Target, a zinc ribbon domain-containing protein from Eubacteriales (possibly a single domain): MKEALLELRKKYGLSQYSMAQKLYVTRQAVSRWECGETVPNLETLKRISTQFEIGLNELLGIPLTGICQSCGMPLSQETFAQEDESSLNQNYCKWCYENGDFITDCTMDEMVEQCIPHMGWEDNDKCREFLKGVMVNLERWK

Starting design, a 64-residue minibinder: MSAAQIITIALLLYLYVEKDPKAFIAFLEKVVKESSNEEERELAKRVAEIFKRALESEEEEEEQ

Backbone model:
Amino acid sequence: MKEALLELRKKYGLSQYSMAQKLYVTRQAVSRWECGETVPNLETLKRISTQFEIGLNELLGIPLTGICQSCGMPLSQETFAQEDESSLNQNYCKWCYENGDFITDCTMDEMVEQCIPHMGWEDNDKCREFLKGVMVNLERWK
Amino acid sequence: MSAAQIITIALLLYLYVEKDPKAFIAFLEKVVKESSNEEERELAKRVAEIFKRALESEEEEEEQ
């Protein structure tokens, strides 16, 4: 975790102080995280994920190879989109993207509504809020 | 689905929908005990260790 936090701060060109201000913690807290003395608590990890557009999986050391940057579907070799006849696009699933273009021209909210039936949740309102939380961080909707 | 994908979906479910981080830990421990896939067991074990530390950690707020 300490390595992921350090690399994240350096990616955004932030001092420990500036990062601490964005996260509502002390600079000393950030320093302790980066030296491995402590870890951020769960609420702070969620805040890091939201503010810096990084998955909680990456912060927790889950080496996620991808989620579709359009719909949020987990990706695998079988679901990667085709970029052309000989290559795959590892950022999108084959249902969202094909040959350099998105298959459906829609808004993020429309994509959320299309995905709800596939999640299989009984509470559609919970499902909708979950998918919105996922999709605001995806490359297609930024 | 890969081990990383399964665990990530469970993470998002238990943190943001069920809002029950202890249930996520229970899920991971079940994977460690019951999965036939060594990669899944090892990943679940590492994630559970880190997540428990984060759950037990106290937030260091900026003093106003």

The site was largely nonpolar. The binder's first helix ran from the target's Leu56 and Leu60, across the loop bearing Ile62, Leu64 and Pro74, to Trp121 and Phe130. Its third helix covered target Ile62, Leu60 and Leu42 and ended in an acidic stretch near Asn41. All structures and effects described here came from a predictive model, not from measurement, and real binding may differ.

## Variant 1: E62A

Binder Glu62 lay against target Tyr24 and shared a backbone hydrogen bond with it. Alanine was predicted to leave binding about the same. It kept that bond, which needs no particular side chain, and rested on target Val25.

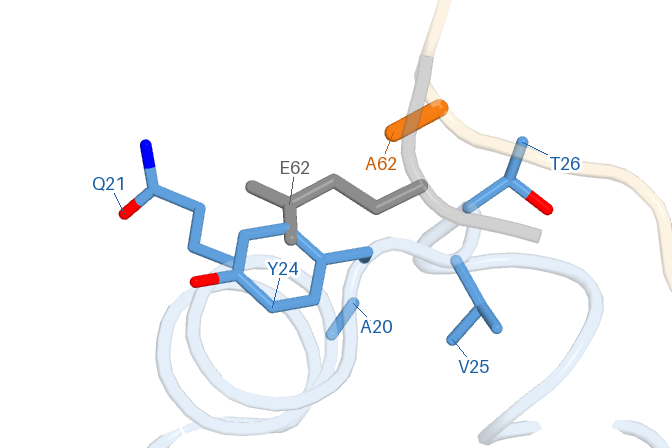
E62A near target Tyr24 and Val25, with the old side chain gray, the new one orange and target residues blue. Each close-up shows one of several predicted models, with close polar atoms joined by dashes; only those that persist from model to model count as bonds in the text.

## Variant 2: E60G

Binder Glu60 touched target Ala29 and formed a salt bridge with Arg32. Removing its side chain was expected neither to help nor to hurt. Glycine only grazed the target, so the bridge probably contributed little.

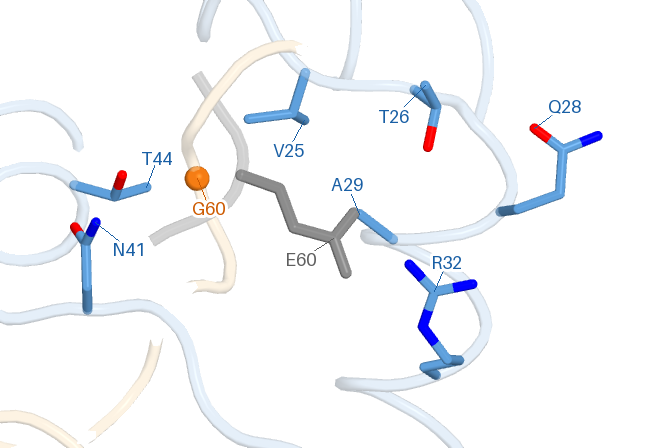
E60G with target Ala29 and Arg32.

## Variant 3: Y16W+P21F+E60Q

Binder Tyr16 contacted target Lys46 and Leu56, Pro21 met Leu42, and Glu60 paired with Arg32. This variant was predicted to bind worse, and no reliable pose emerged. Since Glu60 had seemed dispensable, the two larger rings were the likelier cause, though neither was tested alone.

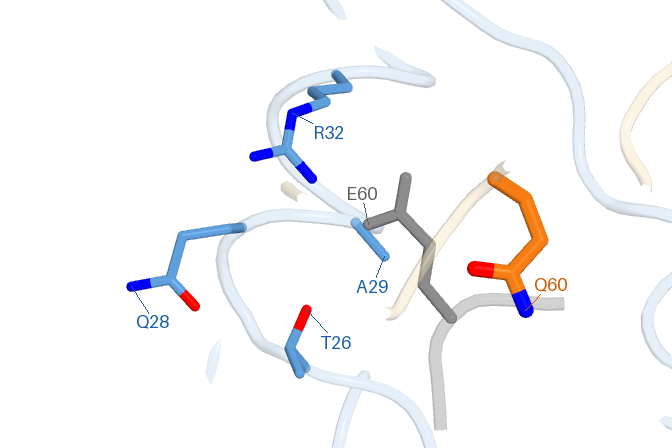
E60Q overlaid on the earlier pose, beside target Ala29 and Arg32.

## Variant 4: L11F

In the first helix, binder Leu11 nestled against target Leu56 and Leu60. Phenylalanine was expected to hurt. The model could not place the binder confidently, perhaps because a rigid ring did not fit between these leucines.

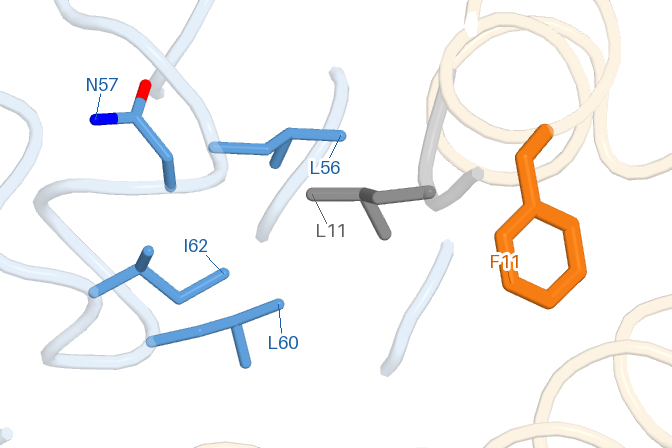
L11F overlaid on the earlier pose, among target Leu56, Leu60 and Ile62.

## Variant 5: E62D

This edit shortened binder Glu62, the neighbor of target Tyr24. Predicted binding hardly changed. Aspartate merely brushed Tyr24 and lacked the backbone bond, suggesting that even this bond was optional.

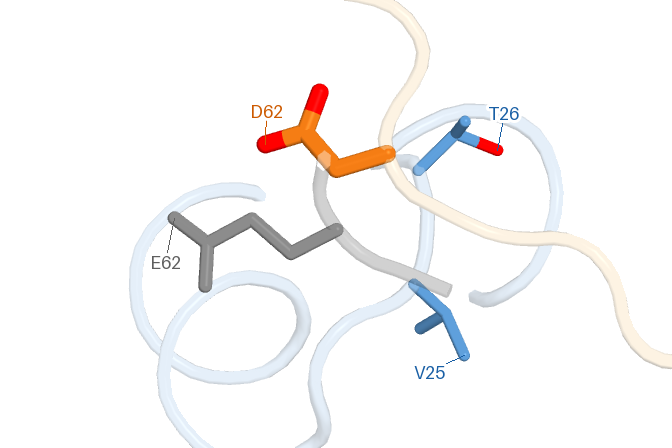
E62D near target Val25 and Thr26, with the old binder overlaid on the new pose.

## Variant 6: E61Q

Binder Glu61 only skimmed target Tyr24, Val25 and Thr26. Neutralizing it made no appreciable difference to predicted binding. Glutamine remained just as peripheral, presumably leaving little to gain or lose.

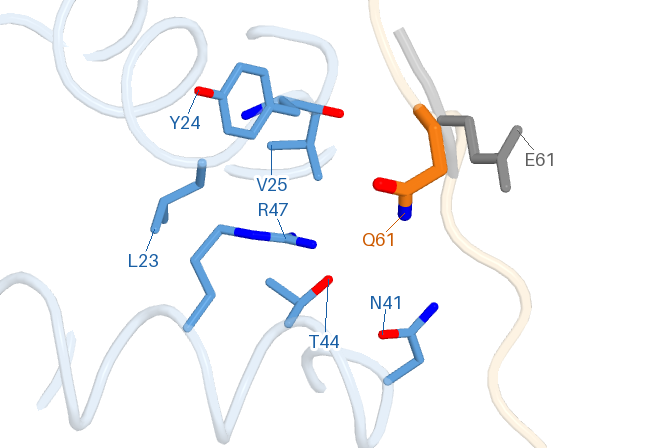
E61Q near target Tyr24, Val25 and Asn41.

## Variant 7: Q5Y+L12F+E59M

Binder Gln5 touched target Pro74 and bonded to the Leu75 backbone, Leu12 met Phe130, and Glu59 met Asn41. The variant was predicted to bind about as well as the starting design. Tyr5 bonded to the target's Gly72 backbone and contacted Met73, Pro74 and Met119, while Phe12 and Met59 found no stable partner. Gains and losses may have canceled.

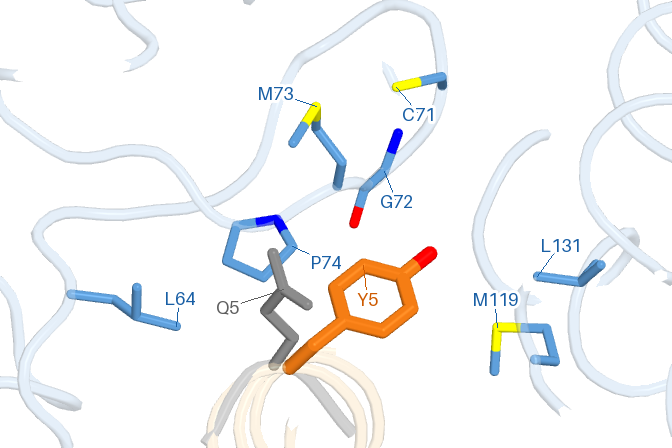
Q5Y near target Gly72, Pro74 and Met119, with the old binder overlaid on the new pose.

## Variant 8: L13Y+V47Q+E60L

Binder Leu13 rested on target Trp121, Val47 on Ile62, and Glu60 on Ala29 beside its partner Arg32. Together the edits were expected to hurt, and the pose became uncertain. A polar amide against Ile62 was a plausible cause, but its effect was not isolated.

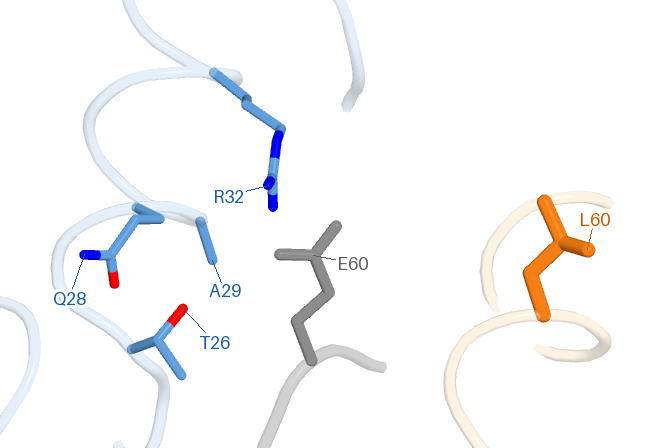
E60L overlaid on the earlier pose, beside target Ala29 and Arg32.

## Variant 9: L11N

Here asparagine replaced binder Leu11, between target Leu56 and Leu60. The result was predicted to bind worse, with no dependable pose. Taken with L11F, this suggested that the position needed both leucine's shape and its nonpolar character.

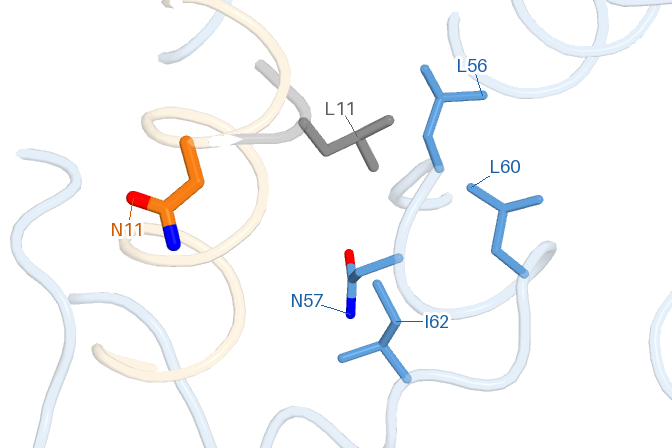
L11N overlaid on the earlier pose, among target Leu56, Leu60 and Ile62.

## Variant 10: I9F+L13R+E58Q

Binder Ile9 touched target Pro74 and Leu13 touched Trp121, while Glu58 scarcely reached Asn41. The combination was predicted to bind better and became the current lead.

Phe9 spanned target Pro74 and Phe130, whereas Arg13 had no persistent contact. Gln58 lay along target Asn41, Leu42 and Glu43, hydrogen bonding to the backbone of the latter two, and binder Glu61 gained a bond to Asn41. Broader aromatic packing and the removal of a negative charge beside Glu43 could both have helped, but no single edit could be credited.

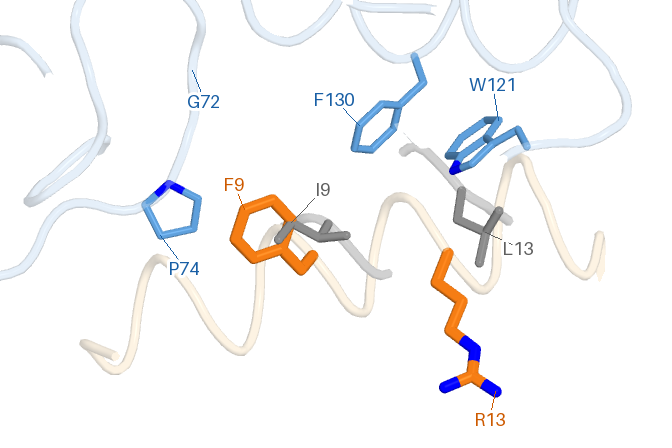
I9F and L13R with target Pro74, Trp121 and Phe130.

## Variant 11: Q5E+L43F+A54R

In the current lead, binder Gln5 met target Pro74, Leu43 met Ile62, and Ala54 met Asn41. Predicted binding was far worse after these edits, and no credible pose was found. Arginine may have crowded a spot where the two backbones ran close, although the other edits could also have been responsible.

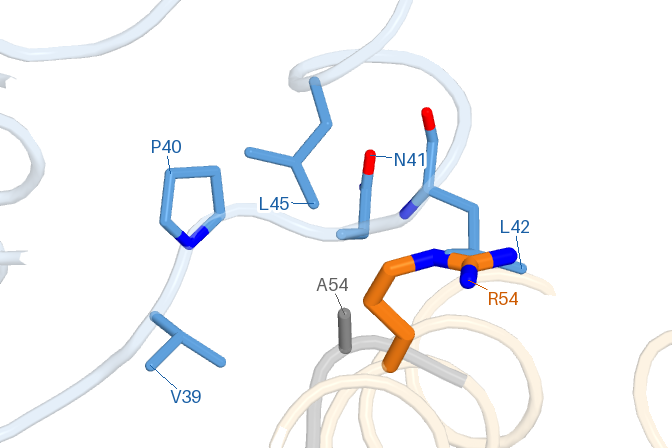
A54R overlaid on the earlier pose, beside target Val39, Asn41 and Leu42.

## Variant 12: V17M

Binder Val17 had no consistent target contact in the current lead. Methionine was expected to hurt. It reached target Trp121, but binder Met1 lost target Pro74 and binder Glu61 no longer packed against Asn41, so the longer side chain may have shifted the binder.

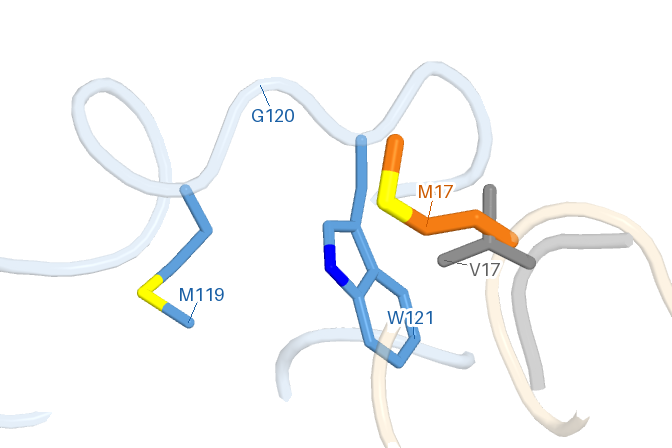
V17M beside target Trp121.

## Variant 13: L12N

Binder Leu12 leaned on target Phe130. With asparagine, expected binding stayed level. Asn12 touched both Phe130 and Gly133, and binder Phe9 reached target Val134. A closer fit may have offset the cost of a polar group on a nonpolar surface.

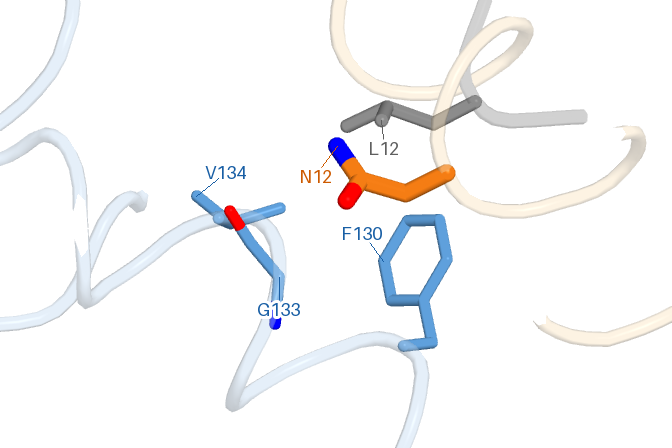
L12N with target Phe130, Gly133 and Val134.

## Variant 14: V17L

Leucine was placed at binder Val17, which still lacked a regular partner. The variant was predicted to bind much like the current lead. Leu17 reached target Trp121, as methionine had, so that contact brought no evident benefit. The contacts did not clearly explain why the two edits differed.

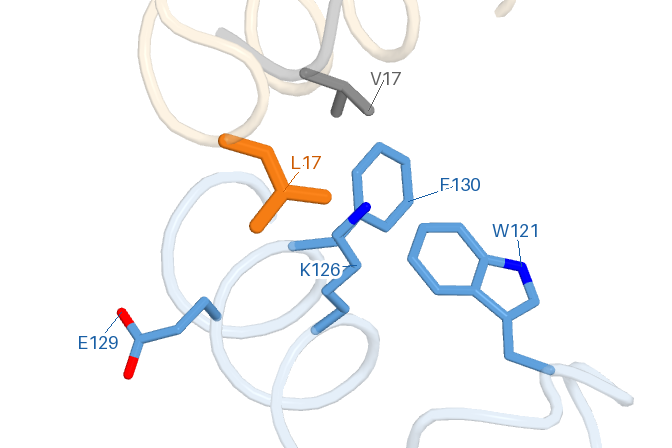
V17L near target Trp121 and Phe130.

## Variant 15: L12V

This edit trimmed binder Leu12, which touched only target Phe130. The variant was predicted to bind far better and took over as the current lead.

Val12 contacted target Phe130, Gly133 and Val134. Binder Phe9 also gained Val134, and Gln5 bonded to the target's Thr65 backbone. Glycine leaves a shallow hollow on a helix, and a short nonpolar side chain probably let the two helices settle together. This reading fitted the other residues tried, since asparagine was compact but polar, and the bulky phenylalanine of variant 7 made no lasting contact.

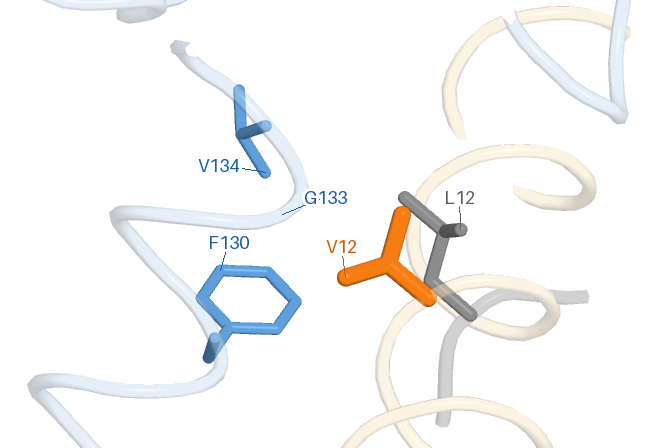
L12V with target Phe130, Gly133 and Val134.

## Variant 16: S57I

Binder Ser57 hydrogen bonded to the backbone of target Val39 and touched Asn41. Isoleucine was expected to help, and the edit was carried into the current lead. Ile57 lay against both Val39 and Asn41, and binder Gln58 gained packing with target Glu43. Covering the valine was apparently worth more than an exposed hydrogen bond that water could replace.

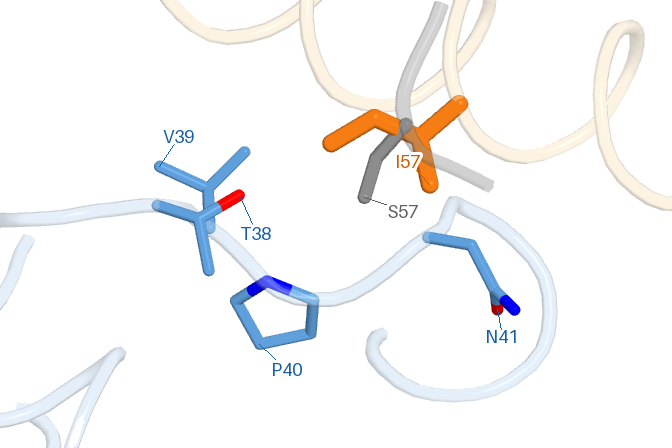
S57I beside target Val39 and Asn41.

## Variant 17: V47F

Binder Val47 sat against target Leu60 and Ile62. Phenylalanine was predicted to bind far worse and was not kept. The ring retained both partners and added Asn57, and new hydrogen bonds appeared elsewhere. These gains did not explain the result, though the extra bulk may have strained the fit.

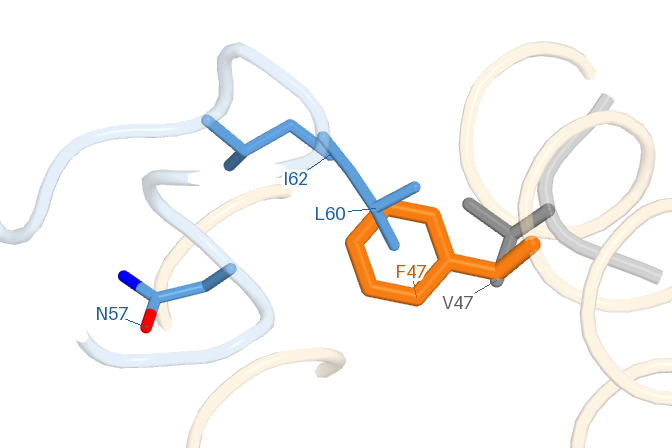
V47F with target Asn57, Leu60 and Ile62.

## The final design and its target

The best design was variant 16, carrying I9F+L12V+L13R+S57I+E58Q. It was predicted to bind far better than the start, with a confidently modelled interface.

Final sequence: MSAAQIITFALVRYLYVEKDPKAFIAFLEKVVKESSNEEERELAKRVAEIFKRALEIQEEEEEQ

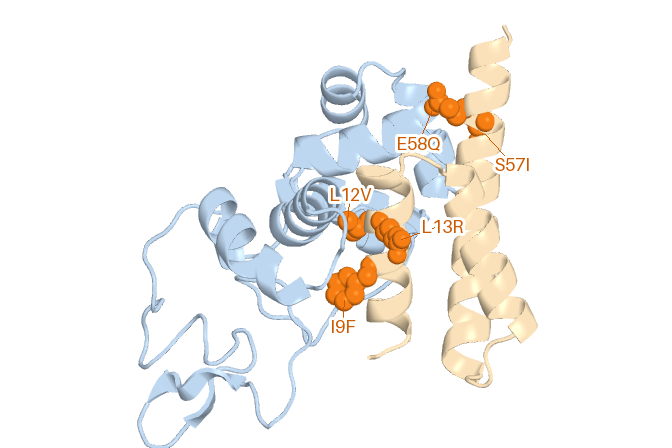
The final complex, with the target pale blue, the binder pale orange and side chains changed from the start as orange spheres.

The predictions favored close-fitting nonpolar side chains in three places. Against target Phe130, Gly133 and Val134, they preferred a small valine at binder position 12, accompanied by Phe9, which was only tested with other edits. Around target Leu56, Leu60 and Ile62, they favored keeping binder Leu11 and Val47, with Ile50 and Phe51 alongside. At target Val39, they favored isoleucine at binder position 57.

Polar contacts bordered these patches in the final model. Binder Gln5 bonded to the target's Thr65 and Gly66 backbone, Glu18 paired with Lys126, Ala54 shared a backbone bond with Leu42, and Gln58 bonded to the Glu43 backbone. Binder positions 60 to 62 tolerated the single edits tried on the starting design. The predictions argued against aromatic bulk at binder positions 11 and 47, a polar residue at 11, and methionine at 17.